The starting design is an antibody Fv modelled against a DUF1902 domain-containing protein from Malaciobacter, where it lies across a loop, a strand and the neighbouring helices. The structures and the effect of each mutation are inferred from computational predictions, not measured.

The target sequence: MIIFEATIKENGIGGWFLELKDTTSQRVENCEDLKEFSETIEKMGLDYGGHVDEVKWIVDENVPQKHIVEVKEQMAKIQKELFNDSND

The starting design: VH: EVQLVQSGAEVKKPGASVKVSCKASGYISTTQYIHWVRQAPGQGLEWIGGINPKSGRAVYRRKFQGRVTMTADTSTSTVYMELSSLRSEDTAVYYCARTFFTPYFDVWGQGTLVTVSS VL: DVQVTQSPSSLSASVGDRVTITCRSSQSLQNKNVMFRFSWYLHKPGKAPQLLIYETDSRASGVPDRFSGSGSGTDFTLTISSLQPEDFATYYCMQFYDGTFTFGQGTKVEIK

This is the structural model for those sequences.
């Protein structure tokens, strides 16, 4: 199974980032927003022939709820935007 | 509006096979899966399995392993579910549904009625 | 082999009522910081199912704010704060655990 971990973390200056970890190779990439995340995870998935079995989402210790909400909002937006890019 | 479009209703005899299609737009990610979920008359929703259309790799719920095969045709943006050795209890509406990055079904097909009767 | 028990199986209520639907998992969600393990769906006869709530309490796009979710561990709740005529449907919770999607049995909500 190919499992990537996406961890929401505080960036130390009042914001957040996503730590994307390949649990098989232990490769780690930091992403500043969901757009960069989606681009990065696609490149990492190519190491496995374009397939990822699971993306496990984790909230790091002491991440404020405000940041979790921001991640969820960007997530929903990206999911809608990427699907619509192949629009009709 | 984002949609998954499924093939039409099927009527089959016990012991036959059925192959249902689901056409999706926008397969652009290694983390998108197309799943199949069914609802038999008077019953709830039941997950059957899912396929990564980019890699062609599929995962099946244990109950269906050995009777279900999922395949993908990237040139037509279409995935297929084939269920073999049909029984009357396989009569159901079969839905395709998408996960993308996260394990919840955010887009659903319209459903395909499969009727298994002698 | 996770089981998700949903209650009630059906209910009948008037417009404006507060409605509560619960789900209980046989498996505690032991990794307390793991997200996106629980969601709710609405299903009307003749229509496709529709995502209502994801990650326990987040409303999907276009879902009215009268719908709210809550819960942790093994117990999860969907609340409709003021039932509307268009809310008659069957509601399903769904748990994702160890690569497997498991739906509750469903709750049919009938409007008087």
């Amino acid at each position: 199974m190919i499992i990537f971990e996406a961890t929401i973390k505080e960036n130390g200056i009042g914001g957040w980032f996503l730590e994307l970890k390949d649990t098989t190779s232990q490769r780690v990439e930091n992403c500043e927003d969901l757009k960069e995340f989606s681009e990065t995870i696609e490149k990492m998935g190519l190491d496995y022939g374009g397939h990822v079995d699971e993306v496990k989402w984790i909230v790091d210790e002491n991440v404020p709820q405000k940041h979790i909400v921001e991640v969820k909002e960007q997530m929903a937006k990206i999911q809608k935007e990427l699907f619509n890019d192949s629009n009709d | 509006e984002v949609q998954l479009v499924q093939s039409g209703a099927e009527v089959k005899k016990p012991g036959a096979s059925v192959k249902v299609s689901c056409k999706a737009s926008g397969y652009i990610s290694t983390t998108q899966y197309i799943h199949w979920v069914r609802q038999a008359p008077g019953q709830g929703l039941e997950w059957i399995g899912g396929i990564n259309p980019k890699s062609g790799r599929a995962v099946y719920r244990r109950k269906f392993q050995g009777r279900v095969t999922m395949t993908a045709d990237t040139s037509t943006s279409t995935v297929y579910m084939e269920l073999s050795s049909l029984r009357s209890e396989d009569t159901a509406v079969y839905y395709c549904a998408r996960t993308f990055f996260t394990p919840y079904f955010d887009v659903w097909g319209q459903g395909t009625l499969v009727t298994v009767s002698s | 082999d996770v089981q998700v028990t949903q209650s009630p199986s059906s209910l009948s209520a008037s417009v404006g009522d507060r409605v509560t639907i619960t789900c209980r998992s046989s498996q505690s969600l032991q990794n307390k910081n793991v997200m996106f393990r629980f969601s709710w769906y609405l299903h009307k006869p003749g229509k496709a199912p529709q995502l209502l709530i994801y990650e326990t309490d987040s409303r999907a796009s276009g879902v009215p704010d009268r719908f709210s979710g809550s819960g942790s561990g093994t117990d999860f709740t969907l609340t409709i704060s003021s039932l509307q005529p268009e809310d008659f449907a069957t509601y399903y919770c769904m748990q994702f655990y160890d690569g497997t999607f498991t739906f509750g049995q469903g709750t049919k909500v009938e409007i008087k």

Numbering is sequential along each chain, not by an antibody scheme. Binder residues are marked heavy or light, and all others belong to the target.

Heavy CDR-H1 and CDR-H2 gather around E42 and the target loop from G50 to V52. CDR-H3 reaches W57, M75 and Q79, while light CDR-L1 pairs with the strand's backbone at W57 and V59, and CDR-L2 meets K72. Each trial is compared with the best design so far, called the parent.

What happens with heavy T30->E and heavy S55->Y together? The variant ranks far worse. In the parent, heavy T30 rests against E42, G45 and G50, and heavy S55 touches H51. The variant cannot be placed reliably, so its contacts are unknown. A glutamate near E42 could be repelled and a tyrosine could crowd the loop, but both are guesses.

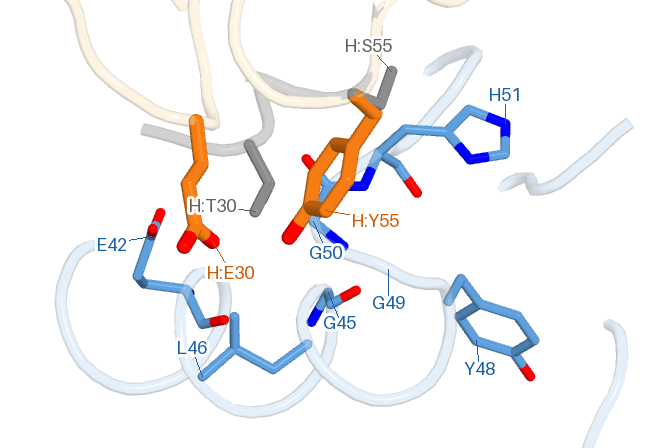
Heavy T30->E and heavy S55->Y are laid onto the parent's pose near E42, G50 and H51, with old side chains gray, new ones orange and target residues blue. Throughout, dashed lines are the polar contacts of just the one model drawn; the text goes by what most predictions agree on, which may be fewer bonds.

How does heavy S55->R fare alongside heavy R98->L? The pair is predicted to weaken binding greatly. Heavy R55 touches G50 as well as H51, and heavy L98 still meets F83. However, heavy Y33 loses its hydrogen bond to the V52 backbone, and a bond to Q79 shifts from heavy F100 to heavy F101. Either mutation could be unsettling its neighbours.

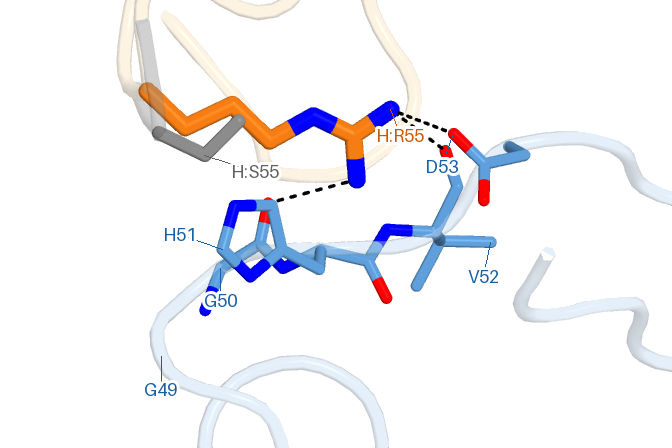
Heavy S55->R is shown beside the target loop from G49 to D53.

What about heavy Y33->S with heavy R98->H? This combination ranks worse. The short serine gives up the tyrosine's hydrogen bond to the V52 backbone and finds no lasting partner. Heavy H98 stays against F83, but heavy T102 loses its bond to Q79. Lost polar contacts may explain the result, though the two mutations cannot be separated.

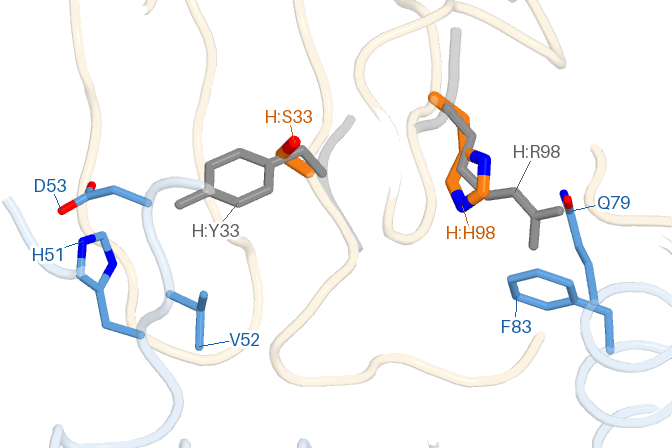
Heavy Y33->S and heavy R98->H appear with V52, D53, Q79 and F83.

What does light Y54->E do alone? It is predicted to weaken binding. This framework tyrosine lies against K72, and the glutamate makes no steady contact despite its complementary charge. The ring may simply offer a better surface for the lysine's long hydrocarbon stem. Across the interface, heavy T30 and heavy T31 also lose contacts with V52.

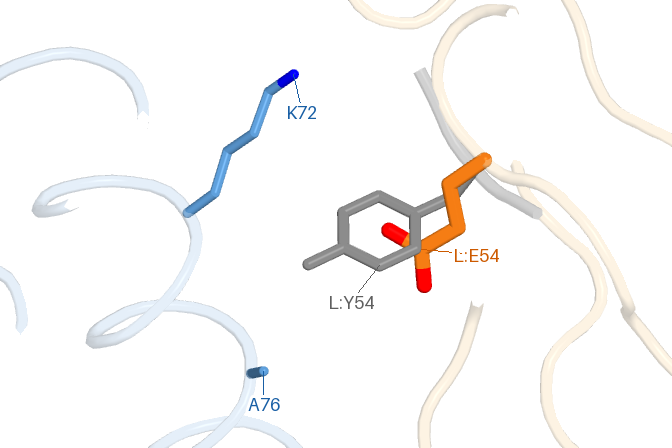
Light Y54->E is shown with K72 and A76.

How does the design respond to heavy N52->F? It ranks far worse. The asparagine in CDR-H2 touches H51, while the phenylalanine reaches both H51 and G50. Meanwhile heavy K54 comes away from G50, and heavy T31 from V55. The bulky ring appears to win its contact at the expense of residues already in place.

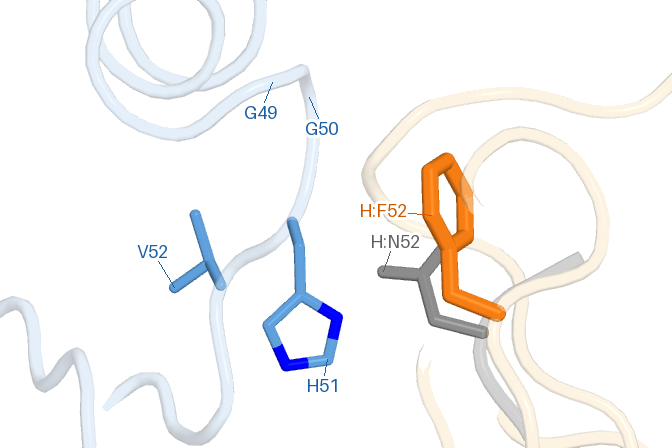
Heavy N52->F is drawn beside G49, G50, H51 and V52.

And heavy S55->N by itself? Predicted binding falls sharply. The serine's contact with H51 disappears, the asparagine finds no replacement, and heavy T30 loses its backbone hydrogen bond with V52. Tyrosine and arginine here also came with large drops, so this position probably suits a small side chain, although only asparagine is tested alone.

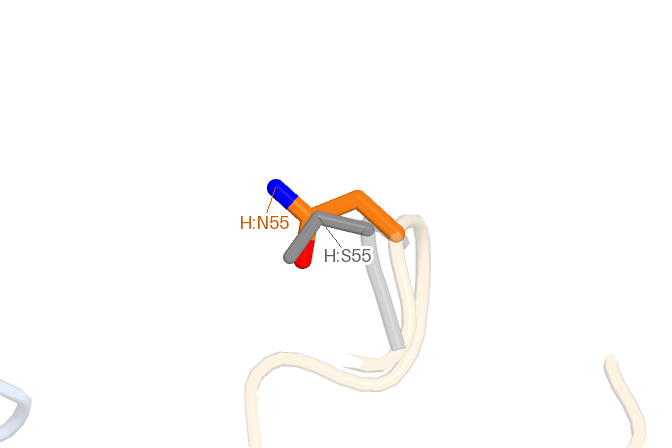
Heavy S55->N is shown with the parent laid onto the variant's pose.

What comes of pairing heavy D106->T with light F36->Y? The result ranks far worse. In the parent, heavy D106 only grazes Q79, whereas light F36 sits among W57, K72 and M75. No dependable pose emerges for the variant, so contacts cannot tell us whether the lost charge or the added hydroxyl is responsible.

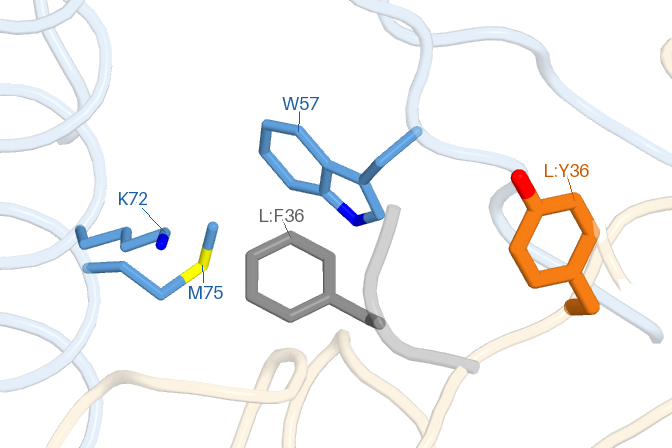
Light F36->Y is laid onto the parent's pose beside W57, K72 and M75.

Where does heavy T30->V land? It ranks better and becomes the parent. Valine is about the size of threonine, with a methyl in place of the hydroxyl. It retains the backbone hydrogen bonds to E42 and V52 and extends its packing to H51 and V52, while heavy S29 gains a bond to E42. This niche between helix and loop seems to prefer a compact, nonpolar side chain.

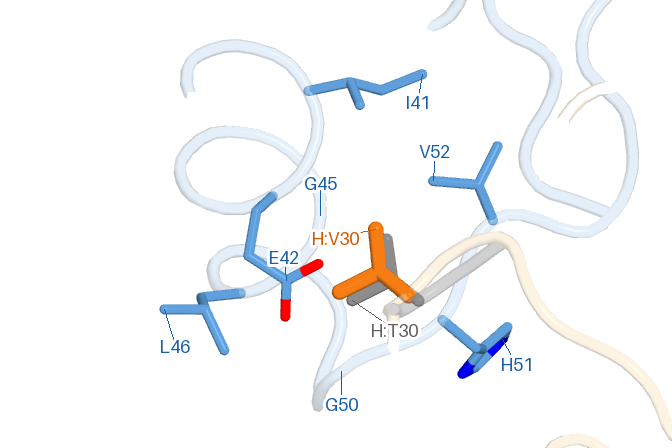
Heavy T30->V is shown among E42, G45, G50, H51 and V52.

What follows from heavy R98->N plus light N33->R? Together they are predicted to strengthen binding, and both are carried forward. Light R33 keeps the backbone pairing with V59 and adds a further bond to that backbone, contact with I58 and a salt bridge to D60. Heavy N98 stays on F83 but lacks the bond that arginine makes to the Q79 backbone in the parent. A positive charge reaching the acidic loop is a plausible benefit, though neither mutation is isolated.

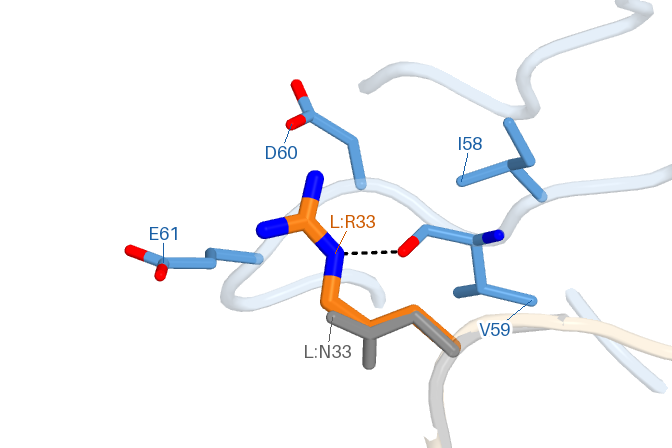
Light N33->R appears alongside I58, V59, D60 and E61.

How do heavy Y104->T and light Y54->R compare with this parent? They rank worse. Heavy Y104 hydrogen-bonds to Q79 and light Y54 leans on K72, and neither replacement holds a steady contact. Threonine is probably too short to reach, and arginine may be unwelcome beside a lysine. Neither charge tried at light position 54 reproduces the ring's contact.

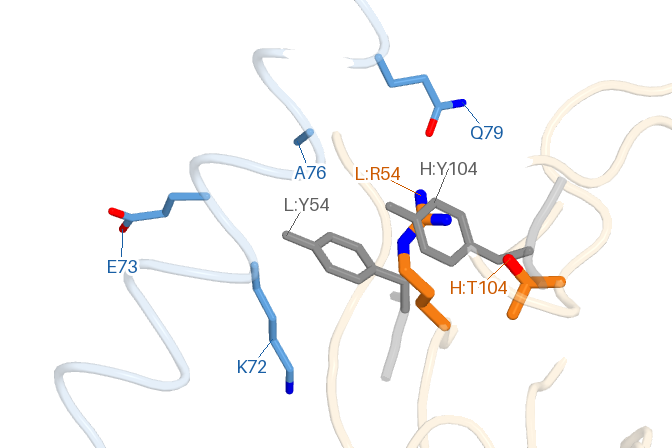
Heavy Y104->T and light Y54->R are drawn with K72, E73, A76 and Q79.

What if light F36->D is combined with light E55->F? Predicted binding is about the same, and the parent stays. Light D36 lets go of W57, K72 and M75, but light F55 takes up those very residues. Light R37 also gains a salt bridge to the target's E54. This suggests that an aromatic ring can cover the patch from either CDR-L1 or CDR-L2.

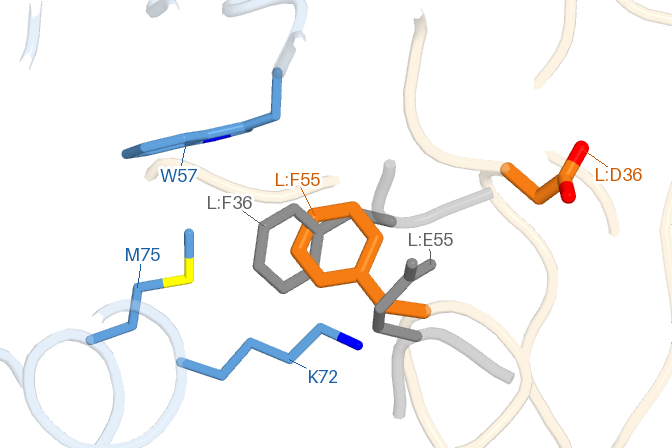
Light F36->D and light E55->F are shown around W57, K72 and M75.

What is the effect of heavy N98->R with heavy F101->L? The variant ranks better and takes over as parent. Restoring heavy R98 brings back its hydrogen bond to the Q79 backbone. Heavy L101 keeps the backbone bond to W57 and the contact with M75, but sheds the phenylalanine's wider contacts, including F37, V55 and I78. Next door, heavy F100 now touches I78 and bonds to Q79. The loop may sit more comfortably this way, but the credit belongs to the pair.

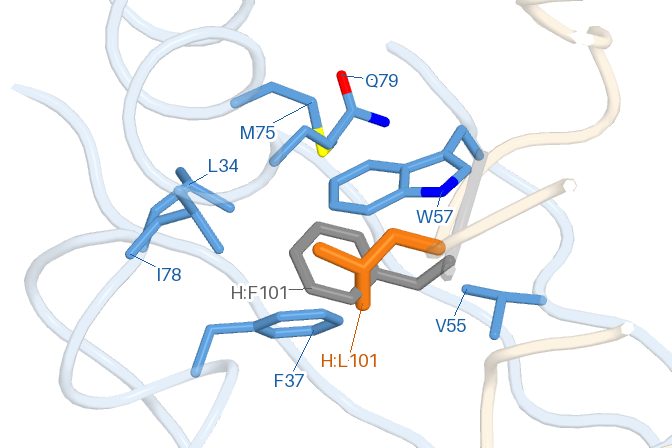
Heavy F101->L is shown with F37, W57, M75, I78 and Q79.

How does heavy L101->F do when joined by light M35->L? Binding is predicted to weaken. The phenylalanine regains F37, though heavy F100 loses I78. Light L35 preserves the backbone pairing with W57 but no longer reaches I8 or K72 as the longer, flexible methionine does. The cost could come from either side of W57.

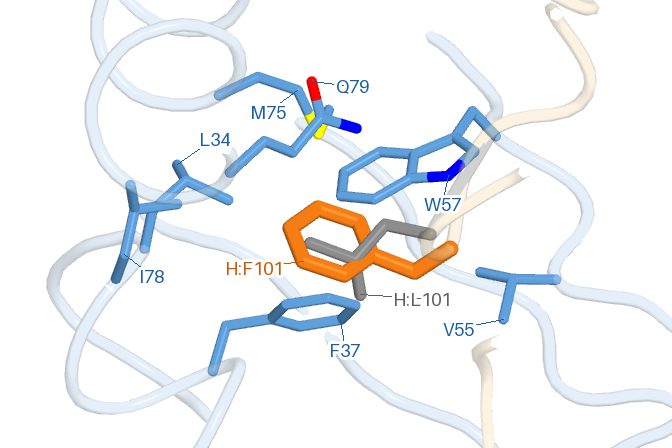
Heavy L101->F is drawn with F37, W57, M75 and I78.

Where do heavy R57->N and heavy R98->L leave the design? It ranks worse. In this parent, heavy R57 forms a salt bridge with D53, which asparagine reduces to a hydrogen bond while still touching H51. Heavy L98 meets F83, but its side chain cannot bond to the Q79 backbone, and heavy F100 loses its hold on I78 and Q79. Either arginine, or both, may matter for its long polar reach.

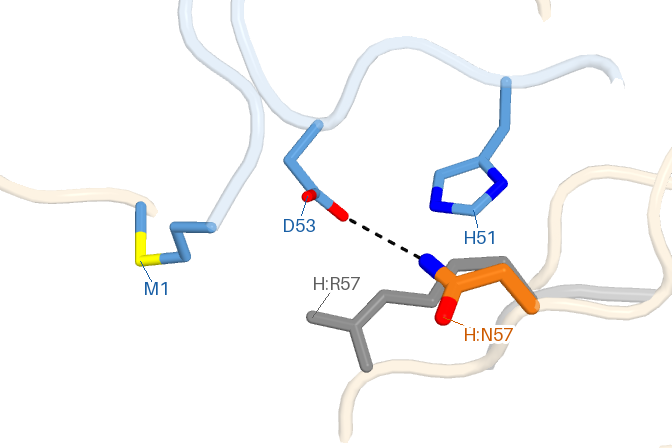
Heavy R57->N appears with M1, H51 and D53.

What does heavy T31->N change? It is predicted to weaken binding. The threonine nestles against I41 and V52, whereas asparagine bonds to the V52 backbone and touches V55 instead. Heavy V30 also loses H51. The new hydrogen bond apparently does not repay the lost nonpolar packing.

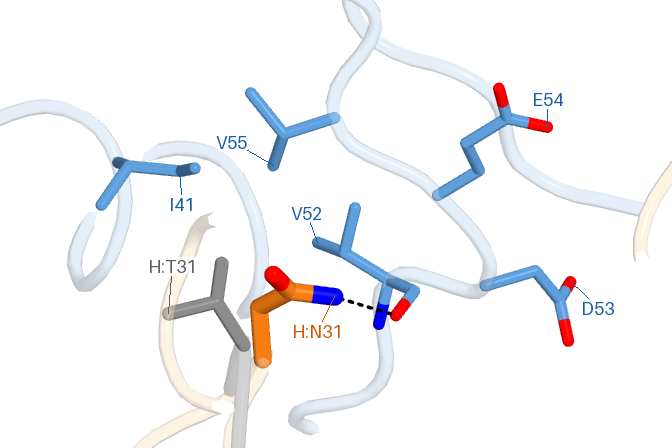
Heavy T31->N is shown near I41, V52 and V55.

How about heavy V30->I together with light R33->K? This variant ranks far worse. Isoleucine keeps E42, G45 and G50 but loses H51 and V52, including the backbone pairing, and nearby heavy residues lose contacts with the same loop. Light K33 retains its backbone bond with V59 but no longer packs against it. An extra methyl group may be enough to push the loop away, although the lysine could share the blame.

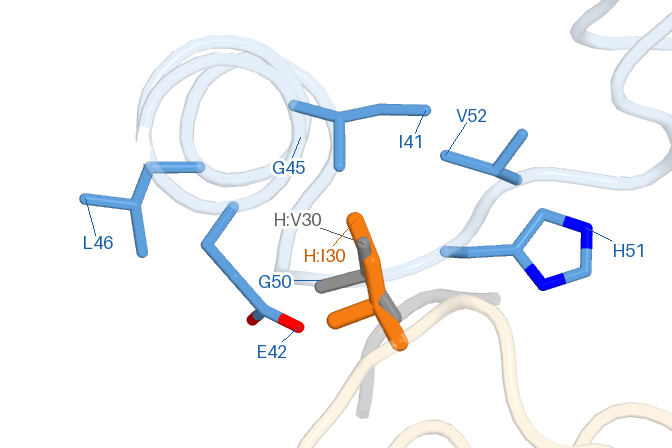
Heavy V30->I is drawn among E42, G45, G50, H51 and V52.

What do heavy Y33->H and light F96->S bring? The ranking is essentially unchanged, so the parent is kept. Histidine preserves the tyrosine's hydrogen bond to the V52 backbone and adds contact with D53, while light S96 gives up the phenylalanine's contact with E54. Both mutations may be tolerated, or a gain may offset a loss.

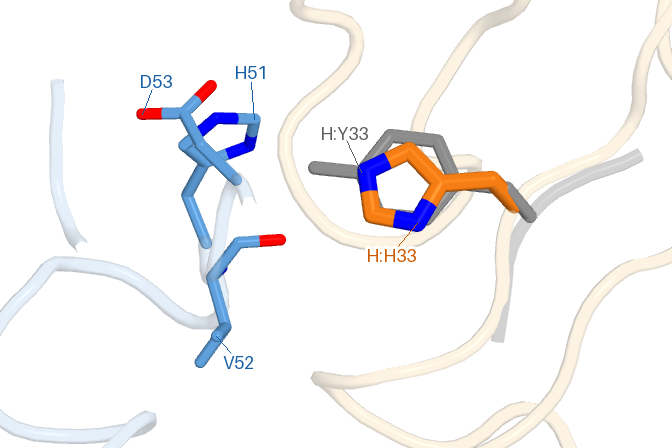
Heavy Y33->H is shown beside H51, V52 and D53.

The best design overall carries heavy T30->V, heavy F101->L and light N33->R, with heavy R98 back as it began. It ranks far better than the start, and its interface is predicted with confidence.

Its sequence: VH: EVQLVQSGAEVKKPGASVKVSCKASGYISVTQYIHWVRQAPGQGLEWIGGINPKSGRAVYRRKFQGRVTMTADTSTSTVYMELSSLRSEDTAVYYCARTFLTPYFDVWGQGTLVTVSS VL: DVQVTQSPSSLSASVGDRVTITCRSSQSLQNKRVMFRFSWYLHKPGKAPQLLIYETDSRASGVPDRFSGSGSGTDFTLTISSLQPEDFATYYCMQFYDGTFTFGQGTKVEIK

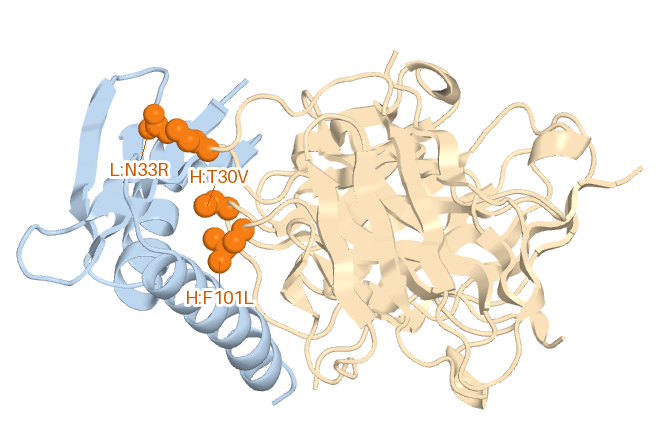
The whole final complex has the target in pale blue and the binder in pale orange, with side chains that differ from the start as orange spheres.

At the target loop from G50 to D53, the predictions favor a close fit from compact side chains: valine at heavy 30, threonine at heavy 31, asparagine at heavy 52 and serine at heavy 55. Every variant that enlarges one of these ranks lower, so extra bulk here is the main thing to avoid. Heavy 33 appears to want a side chain that can bond to the V52 backbone, such as tyrosine or histidine, while positive heavy K54 and heavy R57 meet E42 and D53.

Along the strand, the favored design pairs backbones with W57 and V59, using methionine at light 35 and arginine at light 33. The patch around W57 and M75 suits nonpolar cover, from leucine at heavy 101 and a phenylalanine at light 36 or light 55. Q79 takes hydrogen bonds from heavy R98, heavy T102, heavy Y104 and the backbone of heavy F100. Since many of these positions change only in pairs or not at all, their individual worth is less certain. The predictions favor keeping that polar network intact, and keeping tyrosine at light 54 instead of placing a charge there.